# Tuning a nanobody against a RelE/StbE family toxin

## The starting design

The starting design is a 115-residue nanobody (VHH), modelled against the N-terminal strand and nearby helices of its target, a RelE/StbE family mRNA interferase toxin from a type II toxin-antitoxin system. All structures and outcomes here are model predictions, and none comes from an experiment.

Target sequence: MIIEFSPKCQKSLIKIKKKNKSLFDKLEKQLLLFQKIPNHPSLRLHKLGGVQVDSWSISIDMSYRLLFYYRPVGQEKRIVFFAVGKHEEVYK

Starting binder sequence: EVQLVESGGGLVQTGDSLRLSCAASGSKLFYSSMAWFRQAPGKQRELVARVFGFDFVLYADFAKVRFTISRDTAKQTVYLQMSSLRPEDTAVYYCAVLGEGDTYWGQGTQVTVSS

Structure prediction before any mutation:
Amino acid sequence: MIIEFSPKCQKSLIKIKKKNKSLFDKLEKQLLLFQKIPNHPSLRLHKLGGVQVDSWSISIDMSYRLLFYYRPVGQEKRIVFFAVGKHEEVYK
Amino acid sequence: EVQLVESGGGLVQTGDSLRLSCAASGSKLFYSSMAWFRQAPGKQRELVARVFGFDFVLYADFAKVRFTISRDTAKQTVYLQMSSLRPEDTAVYYCAVLGEGDTYWGQGTQVTVSS
């Protein structure tokens, strides 16, 4: 499984690392868990409804989420994280 | 447009340590991650370790304990410190710069671990 981060998502993660170390530590733990066990219950992995086709969510904690989509590269799919934030902030 | 130069490979004995270096130059390195991959004869190229721009690091299971990736952002250089080398670590090691759809590869450096 190959994961990528969009430029916008990376900017947000850099800010979180600088401003909220506790949240960043949780984010790291959830990303490592996702890499090993993508269906782990604490991730609450689910597909998003509405107009964002093939968008998915994993939880960092009760409030914060990472969103991704699949992008095909040859015969494989990459996971591209494109947004991080609170529920209402990531559904734009 | 991105150039990668690996160094530090060679022939070593089982149990030895080795440090690989990769210097990146060129444009479009912003938001890119850097990684080490390896390819043994007759096998597919596989990830060894990857470091992202926010210093998040991923290791392959075989590398978690014995290998350490680090990055000097000012020099645009990534390192792979390999310890307790085994014959199964014998491979060509490739440096890569990975962006949102683009991957740039170095030419590789040979690591050979004799028993």

CDR2 supplies most of the interface. Its Phe52 lies on target Ile3 and Phe5, while its Phe54 sits among target Phe5, Gln10, Leu13 and Phe24. Binder Phe56 covers target Glu28, Leu31 and Leu32, and binder Leu58 meets target Ile3 and Gln35.

Polar contacts surround this largely hydrophobic patch. Binder Arg50 hydrogen-bonds to the target's Ile3 backbone and forms a salt bridge with its Glu4, and binder Asp55 pairs with target Lys17. In CDR1, Tyr31 rests on target Pro7, Gln10 and Lys11, with a backbone hydrogen bond to Gln10 and another hydrogen bond to Lys11. Framework Lys64 sits near a like charge, target Lys36.

Each step is compared with the reference, the best design so far, beginning with this one.

## Step 1: L58P and G99A

With L58P and G99A, the design underperforms the reference in silico. Binder Leu58 packs against target Ile3 and Gln35, whereas proline only grazes Leu32 and Gln35. In CDR3, Ala99 loses glycine's faint contact with target Glu4. Proline's shorter reach and constrained backbone are plausible costs, although the two replacements are not separated.

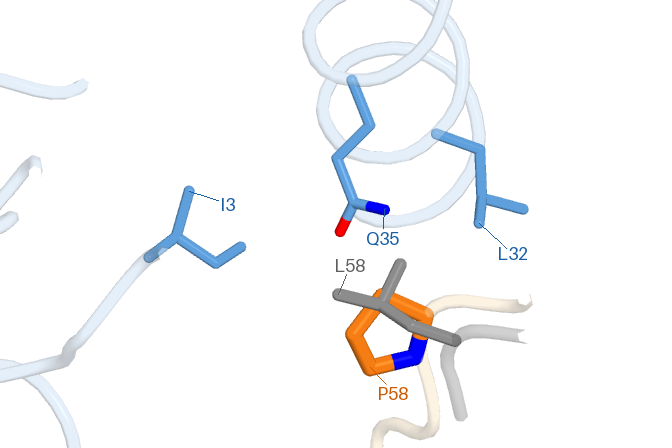
L58P beside target Ile3, Leu32 and Gln35, with the old side chain in gray, the new one in orange and target residues in blue. Each close-up shows one of several predicted models, with close polar atoms joined by dashes; the text counts only contacts that most of the models share.

## Step 2: G99A and E100W

G99A paired with E100W comes out about level with the reference, which stays in place. Binder Glu100 only brushes target Pro7 and Arg71, while the larger tryptophan spreads over Phe5, Ser6, Pro7 and Val80. However, binder Tyr31 loses its packing on target Pro7, and Ala99 again has no lasting partner. The new surface may simply be traded for the old.

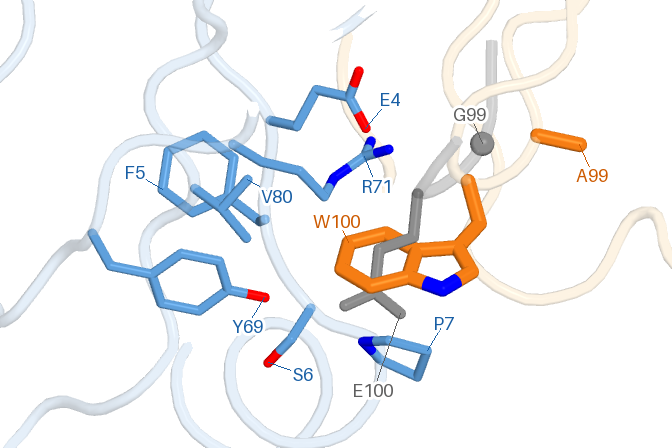
E100W and G99A with target Glu4, Phe5, Ser6, Pro7, Tyr69, Arg71 and Val80.

## Step 3: G53P and L98Y

The variant carrying G53P and L98Y underperforms by a wide margin. In the reference, binder Gly53 lightly touches target Gln10 and binder Leu98 has no stable contact. The variant cannot be placed reliably on the target, so there are no new contacts to explain the drop. Proline might distort the loop between binder Phe52 and Phe54, since it forbids many backbone angles that glycine allows.

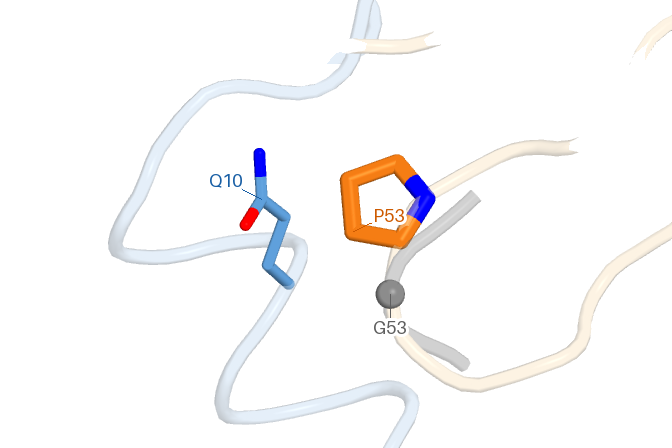
G53P near target Gln10.

## Step 4: R50S and D55G

Together, R50S and D55G outperform the reference in silico and are carried forward. Binder Ser50 gives up arginine's bonds to target Ile3 and Glu4, and binder Gly55 keeps only a trace of contact with target Lys17 in place of a salt bridge.

Three contacts appear elsewhere: binder Ser33 hydrogen-bonds to target Gln10, binder Phe37 packs against target Ile2, and binder Tyr59 makes a backbone hydrogen bond to target Gln35. Smaller residues may let the binder settle differently, enough to offset two lost salt bridges.

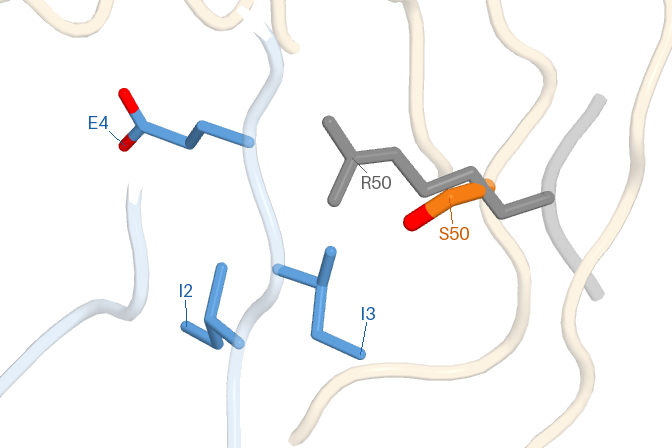
R50S with target Ile2, Ile3 and Glu4.

## Step 5: G53P and E100W

Adding G53P and E100W gives a design that underperforms the new reference. Binder Gly53 now has a backbone hydrogen bond to target Gln10, which proline exchanges for packing. Binder Ser33 and Phe54 also lose their contacts with that glutamine.

In CDR3, Glu100 lies against target Ser6 and hydrogen-bonds to Tyr69. Tryptophan covers both, plus Pro7 and Val80, without the bond. The disturbance around target Gln10 seems a likely cost, though either replacement could contribute.

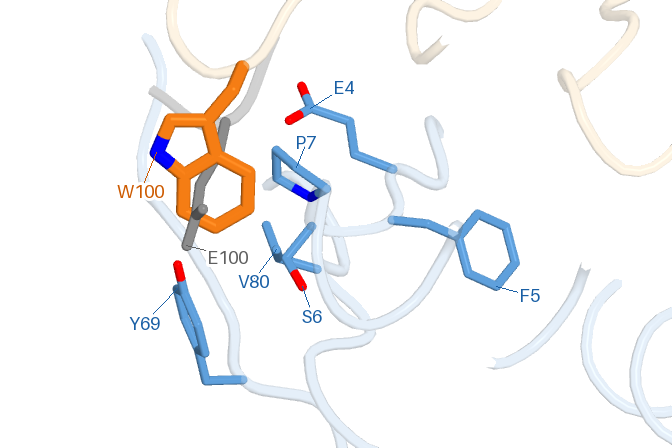
E100W among target Glu4, Phe5, Ser6, Pro7, Tyr69 and Val80.

## Step 6: S50R and D102G

S50R with D102G outperforms the reference and replaces it. The restored binder Arg50 again hydrogen-bonds to the target's Ile3 backbone, though the Glu4 salt bridge does not return. Binder Gly102 drops aspartate's marginal contact with target Arg71. The pose shifts: binder Tyr31 gains packing on target Gln10 and loses it on Ile14, while binder Ser33 and Phe37 lose their recent contacts.

The reference now differs from the start only by D55G and D102G. This suggests that the gain in step 4 owes more to Gly55 than to Ser50, although neither is tested alone.

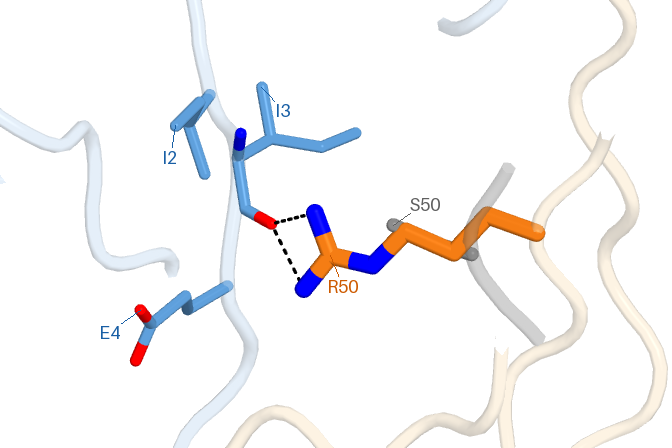
S50R with target Ile2, Ile3 and Glu4.

## Step 7: G53P and G99A

The combination of G53P and G99A underperforms in silico. Binder Pro53 presses on target Gln10, which glycine only skims in this pose. Binder Ala99 turns glancing contacts with target Glu4 and Arg78 into a backbone hydrogen bond to Arg78, and binder Glu100 gains one to target Arg71.

These added contacts do not explain the result. All three variants with Pro53 fall behind, which points toward a cost in loop conformation.

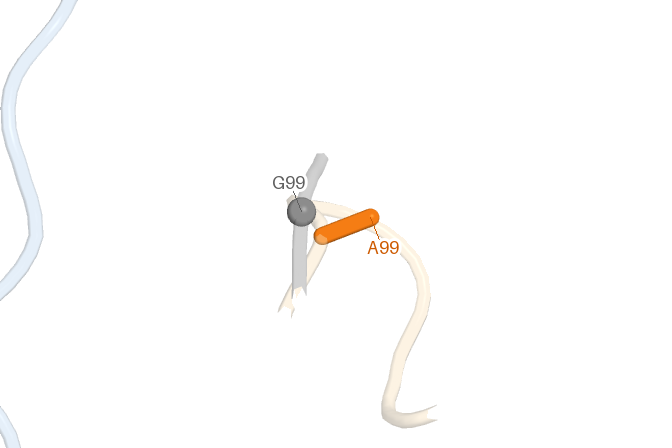
G99A, with no target residue close enough to be drawn.

## Step 8: Y31S and R50S

Y31S and R50S make the design underperform heavily. Serine at binder position 31 lacks the ring that covers target Pro7, Gln10 and Lys11, and retains only a slight touch on Gln10. Binder Ser50 loses the bond to the target's Ile3 backbone.

The pose moves, bringing binder Phe37 onto target Ile2 and binder Thr103 into a hydrogen bond with target Arg78. Because Ser50 is tolerated in step 4, the missing tyrosine is the stronger suspect.

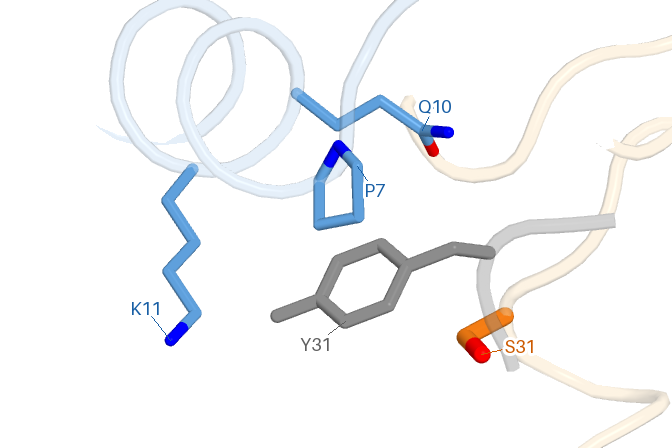
Y31S beside target Pro7, Gln10 and Lys11.

## Step 9: Y31L and F56M

With Y31L and F56M, the design falls far below the reference. Two binder rings go at once: Tyr31 from target Pro7, Gln10 and Lys11, and Phe56 from target Glu28, Leu31 and Leu32. No dependable pose emerges, so the new contacts are unknown. Leucine and methionine are both hydrophobic, which hints that flat aromatic shape matters at one or both sites.

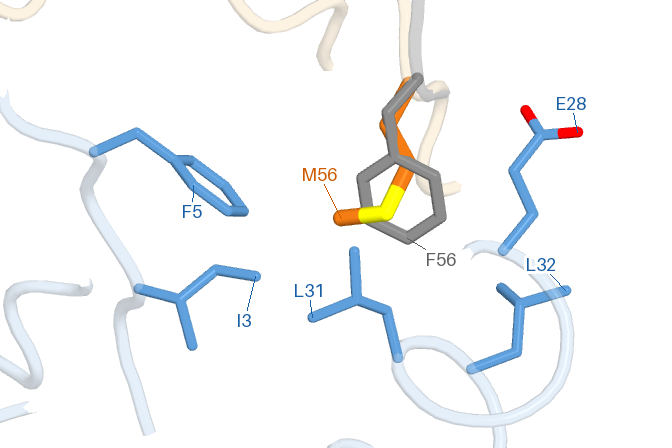
F56M, with the variant laid onto the earlier design's pose, near target Ile3, Phe5, Glu28, Leu31 and Leu32.

## Step 10: Y31I and G55Q

Y31I plus G55Q underperforms severely in silico. Binder Ile31 holds none of tyrosine's contacts. Binder Gln55 merely grazes target Lys17, adding little over a glycine that skims Lys17 and Glu28.

In the shifted pose, binder Leu98 reaches target Ile2, but binder Arg50 and Leu58 both let go of target Ile3. Losing the tyrosine may unsettle the wider interface, though Gln55 could share the blame.

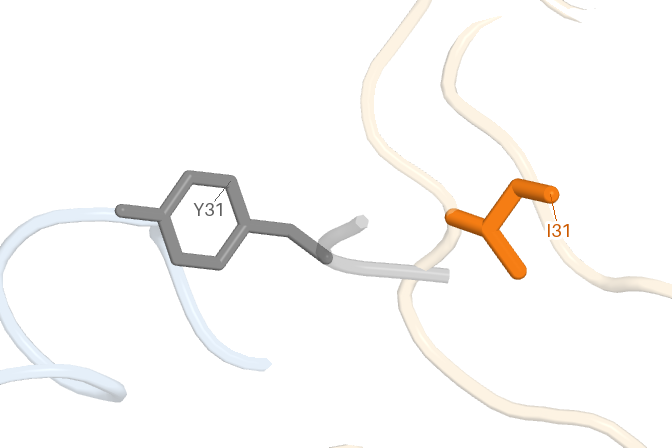
Y31I, with the old binder laid onto the new pose and no target residue close enough to be drawn.

## Step 11: Y31N and T103S

The Y31N and T103S variant also underperforms by a large margin. Binder Asn31 preserves the backbone hydrogen bond to target Gln10 but loses the packing on Pro7, Gln10 and Lys11. Binder Ser103 loses only threonine's faint contact with target Arg78. The likeliest reading is that the backbone bond is insufficient without the broad surface of the ring.

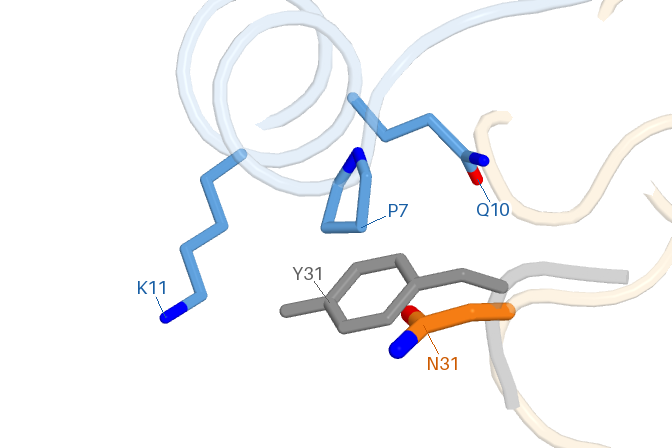
Y31N with target Pro7, Gln10 and Lys11.

## Step 12: L98Y and E100W

L98Y and E100W outperform the reference in silico, and both are kept. Neither binder Leu98 nor Glu100 has a steady partner in the outgoing reference. Now Tyr98 lies against target Ile2, while Trp100 packs against target Arg71 and makes a backbone hydrogen bond to it. Aromatic rings generally suit both an aliphatic side chain and arginine's flat, charged group.

Binder Gly99 and Thr103 gain hydrogen bonds to target Arg78, and framework Asp61 forms a salt bridge with target Lys36, although binder Leu58 leaves target Ile3. Both replacements appear earlier without a gain, so their value probably depends on the accompanying residues and the pose.

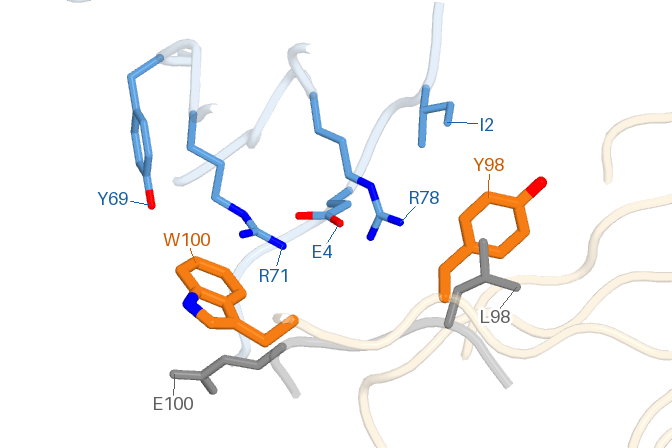
E100W and L98Y with target Ile2, Glu4, Tyr69, Arg71 and Arg78.

## Step 13: F52D and G53S

After F52D and G53S, the design strongly underperforms the new reference. Binder Phe52 normally covers target Ile3 and Phe5, with binder Gly53 just touching target Gln10. The variant has no trustworthy placement to inspect. Aspartate would put a charge against a nonpolar patch, a plausible penalty, and losing the glycine may add to it.

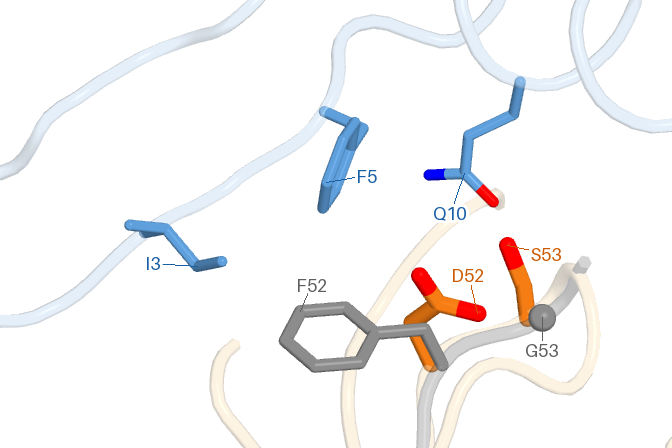
F52D and G53S, with the variant laid onto the earlier design's pose, near target Ile3, Phe5 and Gln10.

## Step 14: Y31L and W100D

Y31L with W100D trails far behind the reference in silico. Binder Leu31 loses all steady contact with target Pro7, Gln10 and Lys11. Binder Asp100 keeps the backbone bond to target Arg71 and swaps tryptophan's packing for a salt bridge, while binder Asp61 loses its bridge to target Lys36. The new charge pair does not rescue the design, and the large drop matches every other variant lacking Tyr31.

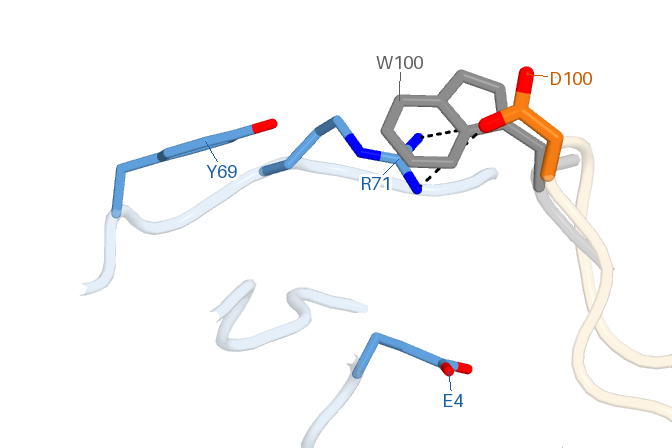
W100D beside target Glu4, Tyr69 and Arg71.

## Step 15: L58I and G102P

L58I and G102P leave performance essentially unchanged, and neither is adopted. Binder Ile58 meets target Gln35 as leucine does. Binder Gly102 skims target Val73 and Arg78, and proline skims only Arg78. A hydrophobic residue of equal size and a change at the interface margin both appear to be tolerated.

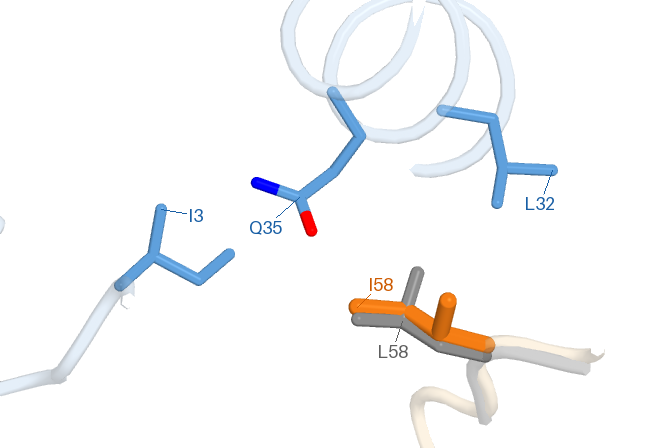
L58I with target Ile3, Leu32 and Gln35.

## Step 16: R50L and L58V

The design with R50L and L58V underperforms sharply. Leucine's side chain at binder position 50 cannot donate arginine's hydrogen bond to the target's Ile3 backbone, and it finds no other partner. The shorter binder Val58 packs against target Leu32 instead of Gln35. Binder Phe54 gains a backbone hydrogen bond to target Gln10, apparently too little to compensate. Either replacement could account for the drop.

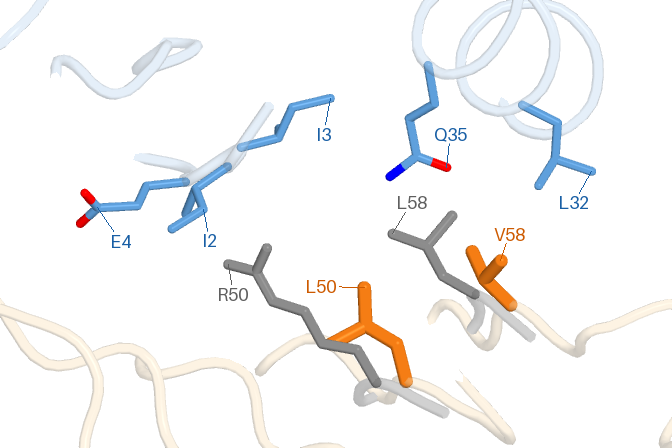
L58V and R50L with target Ile2, Ile3, Glu4, Leu32 and Gln35.

## Step 17: L58P and T103P

Two prolines, L58P and T103P, underperform the reference in silico. Binder Pro58 reduces the packing on target Gln35 to light contact with Leu32 and Gln35, as in step 1. Binder Pro103, which has neither a hydroxyl nor a backbone NH, loses threonine's hydrogen bond to target Arg78. Both losses plausibly contribute.

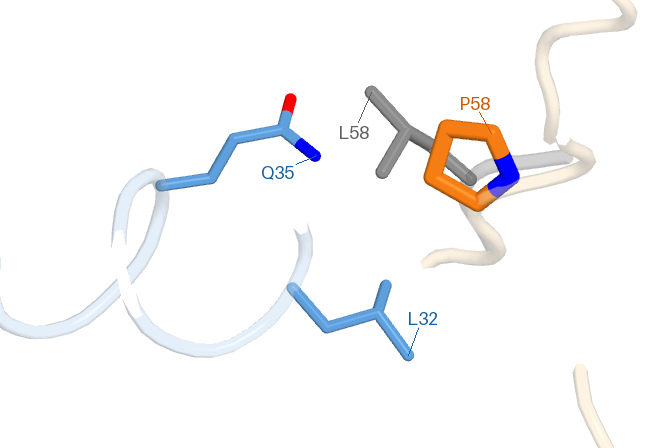
L58P near target Leu32 and Gln35.

## The best design

The design from step 12 is the best overall and far outperforms the start in silico, with a confidently predicted interface. It carries D55G, L98Y, E100W and D102G.

Final binder sequence: EVQLVESGGGLVQTGDSLRLSCAASGSKLFYSSMAWFRQAPGKQRELVARVFGFGFVLYADFAKVRFTISRDTAKQTVYLQMSSLRPEDTAVYYCAVYGWGGTYWGQGTQVTVSS

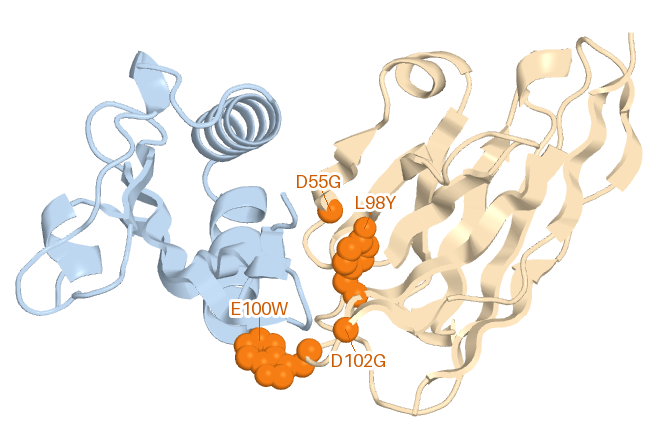
The whole final complex, with the target in pale blue, the binder in pale orange and side chains that differ from the start as orange spheres.

## What this target wants from a binder

The predictions favor an aromatic core: binder Tyr31 on target Pro7, Gln10 and Lys11, and binder Phe52, Phe54 and Phe56 across the target's hydrophobic face of Ile3, Phe5, Leu13, Ile14, Phe24, Leu31 and Leu32. The evidence is strongest for Tyr31. Phe54 is never replaced, so its role is inferred from contacts alone.

Around that core, they favor binder Arg50 as a long hydrogen-bond donor to the target's Ile3 backbone, and leucine or isoleucine at binder position 58 against target Gln35. In CDR3, aromatic Tyr98 and Trp100 together extend the interface to target Ile2 and Arg71. Support comes from binder Gly99 and Thr103 bonding to target Arg78, and from binder Asp61 pairing with target Lys36. Glycines at binder positions 55 and 102 each accompany a gain.

Since the replacements come in pairs, individual penalties remain inferences. Within that limit, the predictions argue against removing the binder's ring at 31, putting a charge at 52, replacing Gly53, placing proline at 58, or combining Leu50 with Val58. They favor preserving aromatic packing and backbone hydrogen bonds over trading them for salt bridges.